# Side-chain swaps in a minibinder against a winged helix-turn-helix regulator

The target was a winged helix-turn-helix transcriptional regulator.

Target sequence: MLDVFITSRVRRKIVVVYAKYPDFKTHVRGLAKLIKEDPGNIQRELRRLEKAGFLVSEKRGNTKVFSTNKSFPIFKELQAIVIKSQQLSNNRQRNSRNSGGEMISH

Starting minibinder: NLTKRMIKMLFEADELALNLFAEYYDAGNERKLEEVAKIFRLIHHWLDTGEVTEREIEKLKRELRRALREARAAN

Predicted complex (target, then binder):
């Protein structure tokens, strides 16, 4: 469902993690391992999401970490959409997940 | 107010929590993911308020290391 509204796979995965878990902080390499996407594409999308105001970044030692801007004007609405979208996907897929699909598939 | 040492220790605890989150995320363990989300909130609350001791931070780090070892052994 959410893929209809956020067509970029990389952007969608990032938005899901950060909206659902707004206290999560990670660097590009940690996020690449988590969502299994190319670090270059992730860094590009992180910069776009930061420019839009959804994410903020800070320096932690020699690395840059990104976290959710909870003051983002539509944050609560975006979070609700992400959560409800996953609930709808889980309900539709509950009986068809008997052969080894990953739990992070939507 | 937090010392520079305590801030470093909290960032180290946050890194442990990140690694633990990644293990549960790979396993699809949503219940454990929600538990780690509470730990992120606790660490960030301590960073914001400074209402924490070094002993409390070390206790959390030990618990996170133990949980991380168990999660990796189960995967």
């Amino acid at each position: 469902m959410l893929d209809v509204f956020i067509t970029s796979r990389v952007r969608r995965k990032i938005v899901v993690v950060y909206a659902k878990y707004p206290d999560f902080k990670t660097h590009v390499r940690g996020l690449a391992k988590l969502i299994k996407e190319d670090p270059g594409n992730i860094q590009r999308e992180l910069r776009r999401l930061e420019k839009a105001g959804f994410l903020v970044s800070e320096k932690r030692g020699n690395t840059k970490v990104f976290s959710t801007n909870k003051s983002f004007p539509i944050f609560k609405e975006l979070q609700a959409i992400v959560i409800k979208s996953q609930q709808l996907s889980n309900n539709r897929q509950r009986n068809s997940r008997n052969s080894g699909g990953e739990m992070i598939s939507h | 107010n937090l010392t520079k040492r305590m801030i470093k220790m909290l960032f180290e605890a946050d890194e442990l929590a990140l690694n633990l989150f990644a293990e549960y995320y790979d396993a699809g363990n949503e219940r454990k993911l929600e538990e780690v989300a509470k730990i992120f909130r606790l660490i960030h609350h301590w960073l914001d308020t400074g209402e924490v001791t070094e002993r409390e931070i070390e206790k959390l780090k030990r618990e996170l290391r133990r949980a991380l070892r168990e999660a990796r052994a189960a995967n």

All structures and outcomes here were predicted by a computational model, and none was tested by experiment.

## Around target K20, Y21 and F24

The first candidate carried E30→Y, in the binder's second helix, and the prediction was that recognition of the target would deteriorate. Binder E30 had formed a salt bridge with target K20, whereas the tyrosine variant could not be placed reliably on the target. Removing the negative charge opposite that lysine was a likely cause.

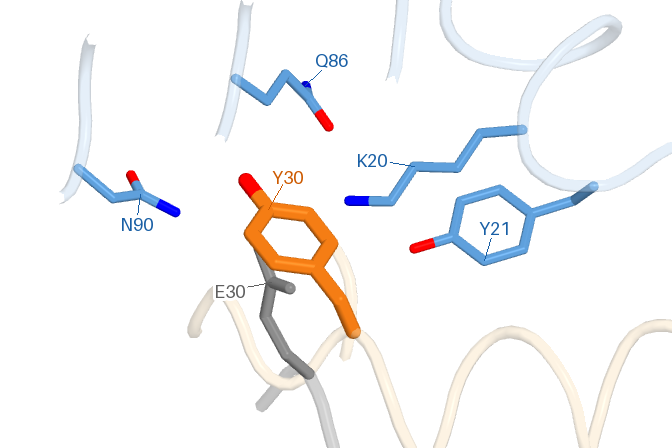
E30→Y near target K20 and Y21, with the old side chain in gray, the new one in orange and target residues in blue. Dashes in these pictures mark polar contacts in a single prediction; the text goes by what most predictions agree on, which may be fewer bonds.

Where F21→I was made, in the first helix, predicted affinity slipped. Binder F21 had nestled among target Y21, F24 and L34, and with isoleucine no dependable binding mode emerged. Isoleucine is also hydrophobic, so greasiness alone seemed insufficient here.

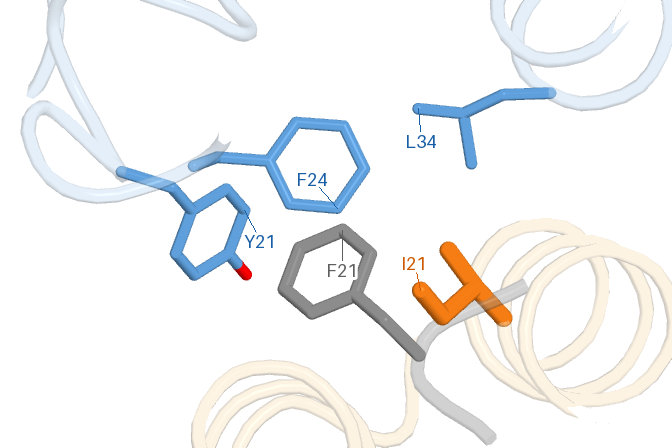
F21→I with target Y21, F24 and L34.

I judged F21→L a loser for predicted binding. Leucine suits a helix better than isoleucine, yet this complex was uncertain too. It probably could not replace the broad, flat face that phenylalanine had offered the target's two aromatic rings.

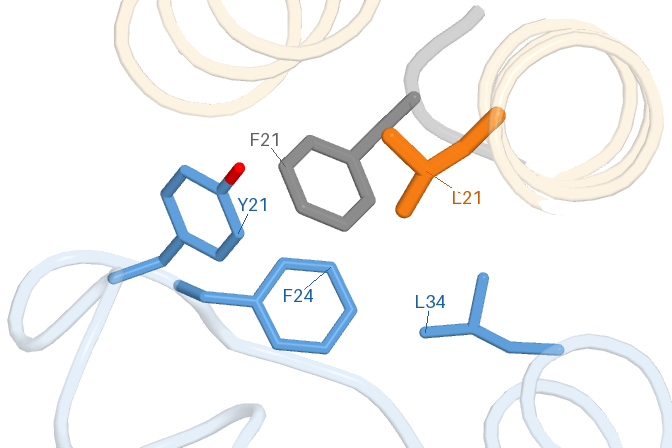
F21→L beside target Y21, F24 and L34.

What F21→V did to modelled binding was weaken it. The binder's placement was again unresolved, and valine, shorter still, presumably could not span the space between target Y21, F24 and L34.

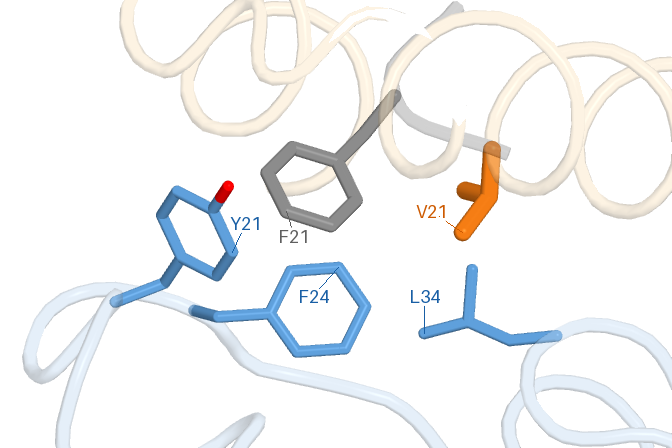
Target Y21, F24 and L34 around the F21→V swap.

The computed outcome of F40→Y, in the second helix, was no real change in binding. Either ring rested against target F24, and the added hydroxyl found no partner. Binder H44 gained a hydrogen bond to target R60 without evident benefit, so the starting design remained the current lead.

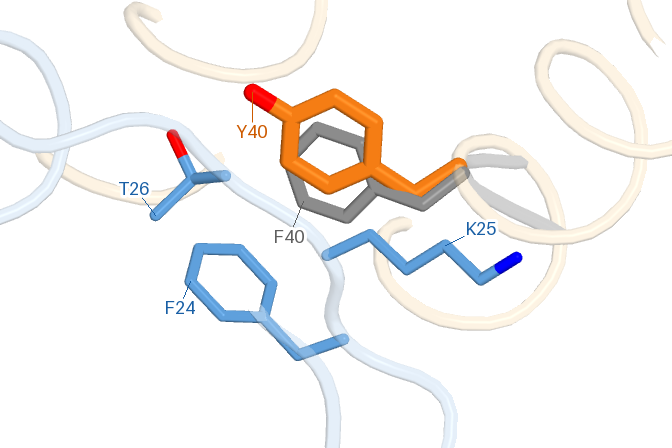
F40→Y with target F24, K25 and T26, the old binder laid onto the new pose.

With F21→Q, recognition of the target was expected to worsen. No trustworthy arrangement replaced the ring's contacts with target Y21, F24 and L34. A polar amide is costly to bury without hydrogen-bond partners, which may have compounded the loss of the ring.

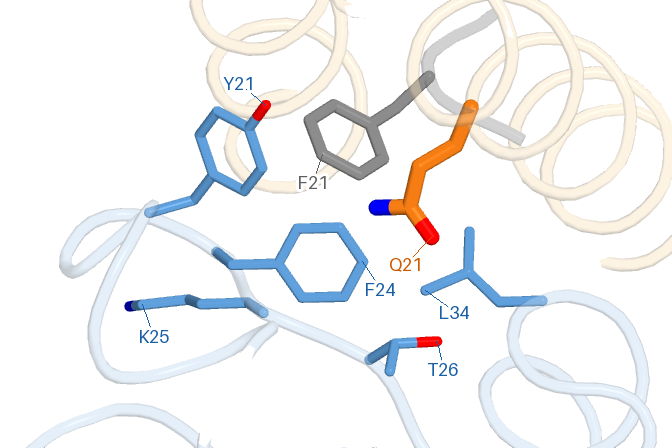
F21→Q among target residues including Y21, F24 and L34.

Where A37→K was introduced, in the second helix, computed affinity fell. Binder A37 had only grazed target Y21, and the lysine variant gave no clear complex to inspect. So light a contact did not explain the loss, though a long, charged side chain may have lacked room.

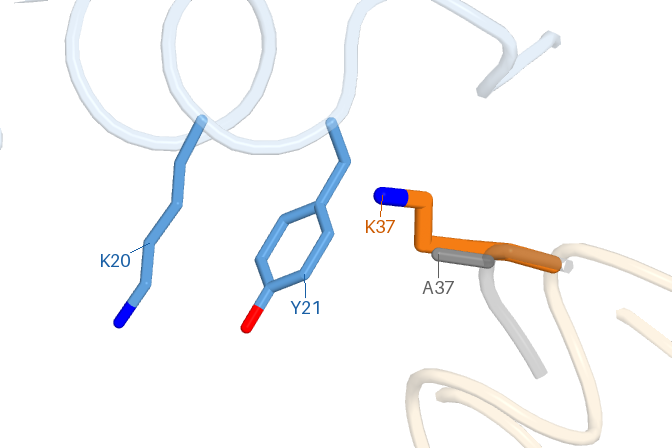
A37→K with target K20 and Y21.

I called L33→A, one turn earlier on that helix, a big winner for predicted binding, and it became the current lead. Binder L33 had merely brushed target Y21, but the smaller alanine sat against it. Binder Y25 also reached that ring, binder E30 settled against target K20, and the backbone of binder H44 hydrogen-bonded to target R60. Such scattered gains suggested that leucine's bulk had kept the helices from seating fully.

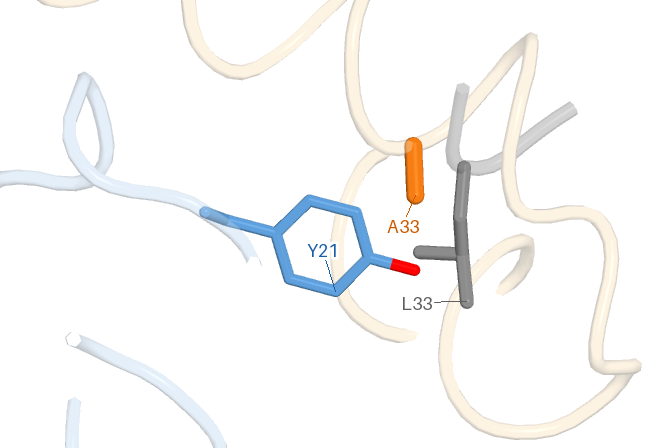
L33→A beside target Y21.

What F21→M did to the current lead's predicted binding was reduce it. Methionine kept the contact with target Y21 but gave up target F24 and L34. Binder E30 also lost its close fit against target K20, and binder H44 its backbone bond to target R60. The flexible chain apparently did only part of the ring's job.

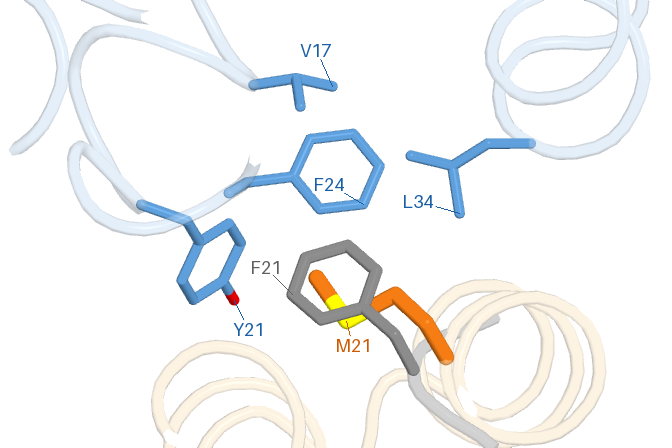
F21→M with target V17, Y21, F24 and L34.

The outcome of E34→W, in the second helix, was essentially unchanged binding in the model. Glutamate had already leaned on target Y21, and the much larger tryptophan did the same without finding another partner. The swap was not kept.

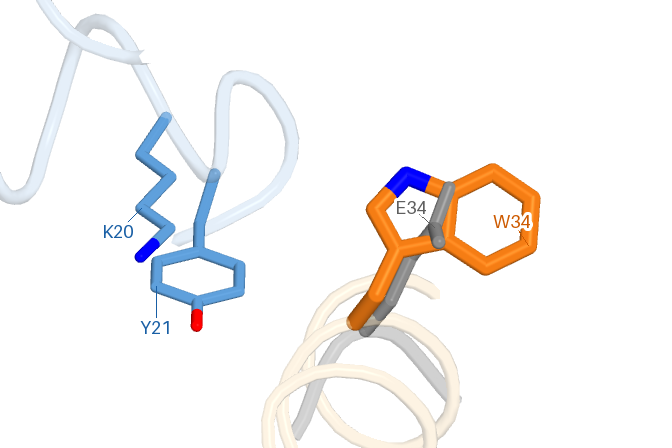
E34→W near target K20 and Y21.

When F21→I was tried again, now alongside A33, predicted recognition deteriorated sharply. The current lead had held its ring against target Y21, F24 and L34, while this candidate had no convincing docked position. The gain from A33 evidently had not made phenylalanine dispensable.

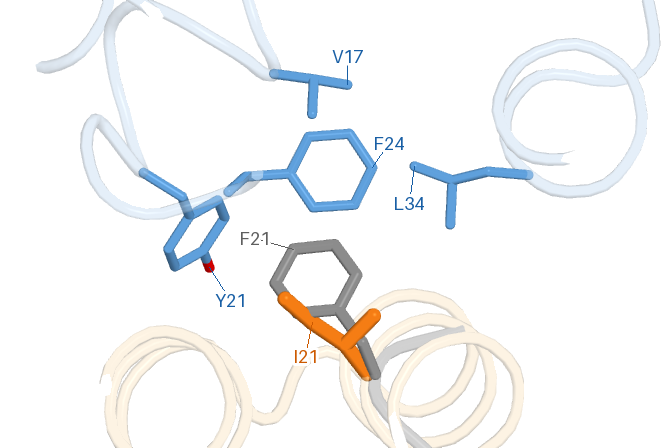
F21→I with target V17, Y21, F24 and L34, the variant laid onto the earlier design's pose.

## The target helix at K33 and L34

Where A22→I was made, in the first helix, predicted affinity climbed, and the swap joined A33 in the current lead. Alanine had scarcely reached target L34, whereas isoleucine lay against both target K33 and L34. Its extra carbons probably covered more nonpolar surface, which even a lysine offers along its stem.

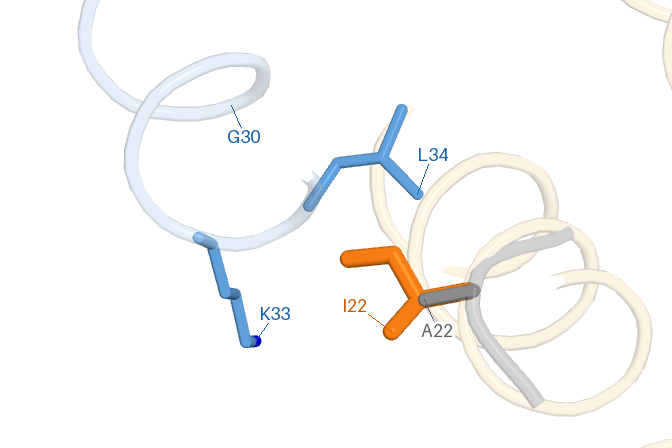
A22→I with target G30, K33 and L34.

## The target loop at F24 and K25

I rated F40→T a winner for modelled binding, and it too was carried into the current lead. Threonine retained the contact with target F24, added one with target K25 and hydrogen-bonded to that lysine's backbone. Next door, binder R41 came to rest against target D23. Since tyrosine had made no difference here in the starting design, a hydroxyl seemed useful when a short side chain positioned it beside the loop's backbone.

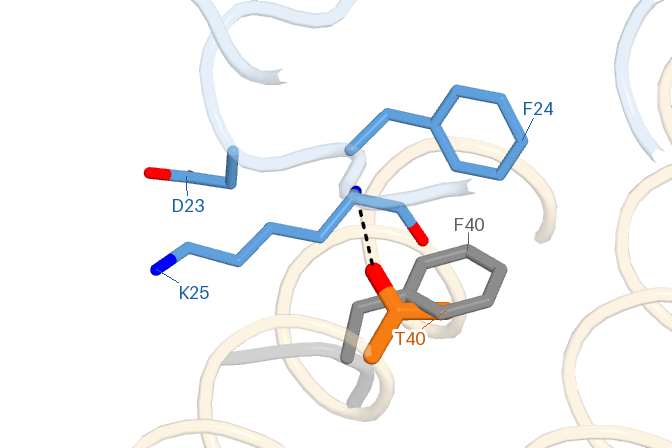
F40→T beside target D23, F24 and K25.

## Between target V17, Y21 and L34

What Y25→R, in the first helix, did to expected binding was weaken it greatly. Binder Y25 had touched target V17, Y21 and L34. Arginine kept only L34, adding a hydrogen bond to its backbone. That bond apparently could not repay the lost ring contacts and the cost of bringing a charge onto a hydrophobic patch.

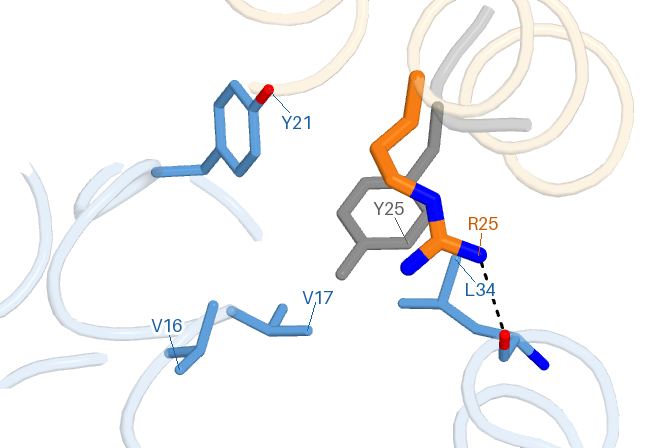
Y25→R with target V16, V17, Y21 and L34.

The predicted result of Y25→F was no appreciable change in binding, and the current lead kept its tyrosine. Phenylalanine preserved the contacts with target V17, Y21 and L34. Read beside the arginine candidate, this implied that the ring mattered and its hydroxyl contributed little.

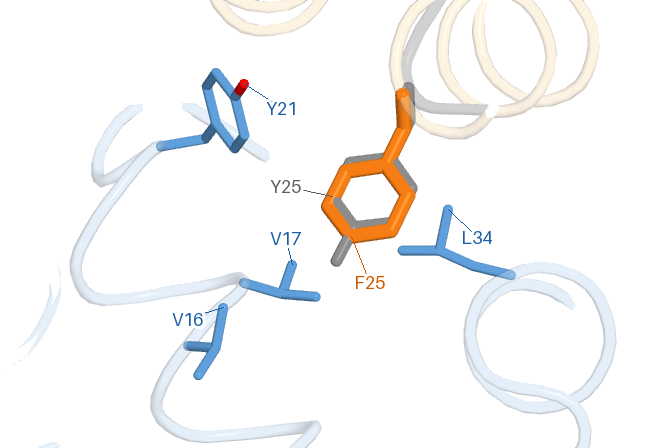
Target V16, V17, Y21 and L34 around the Y25→F swap.

## Around target D23 and K70

With R41→N, in the second helix, recognition of the target was predicted to deteriorate severely. Binder R41 had lain against target D23 and formed a salt bridge with it, despite the nearby positive charge of target K70. Asparagine hydrogen-bonded to target K25 instead. Binder D48 gained contact with target R60, but binder T40 lost target F24, and binder H44 lost its hydrogen bonds to R60. The long, charged arginine may therefore have anchored this whole stretch of helix.

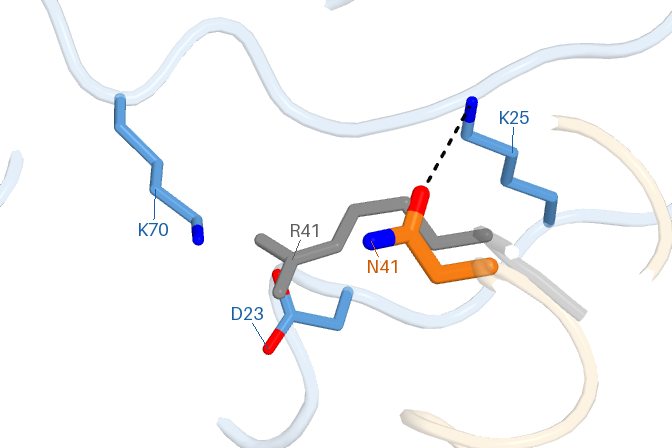
R41→N with target D23, K25 and K70.

## The whole interface

The best design overall carried L33→A/A22→I/F40→T. Its interface was modelled with confidence, and its predicted binding was far better than that of the start.

Final sequence: NLTKRMIKMLFEADELALNLFIEYYDAGNERKAEEVAKITRLIHHWLDTGEVTEREIEKLKRELRRALREARAAN

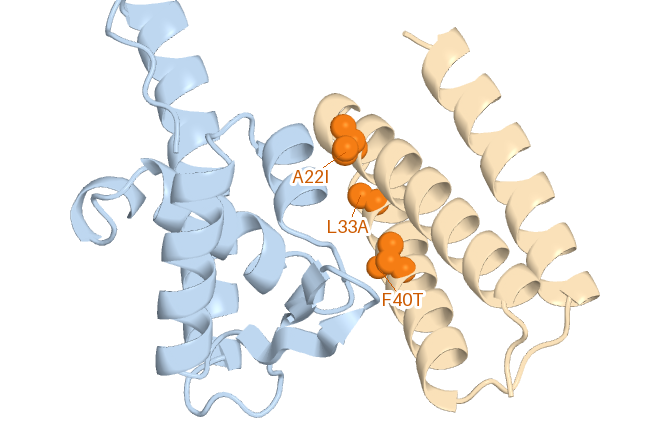
The final complex, with the target in pale blue, the binder in pale orange and side chains that differ from the start as orange spheres.

On the binder's first helix, the predictions favored hydrophobic coverage of target V17, Y21, F24 and L34. That meant phenylalanine at position 21, isoleucine over alanine at 22, and either tyrosine or phenylalanine at 25.

On the second helix, they favored small side chains facing the target loop: alanine at 33 and 37, and threonine at 40, within reach of the backbone of target K25. Complementary charges flanked these, with binder E30 opposite target K20 and binder R41 opposite target D23. Binder position 34 accepted tryptophan without gain, while binder H44 and D48 engaged target R60 but were never varied.

The predictions argued against aliphatic or polar replacements for binder F21, arginine at 25, leucine's bulk at 33, lysine at 37, and giving up the salt bridge at either 30 or 41.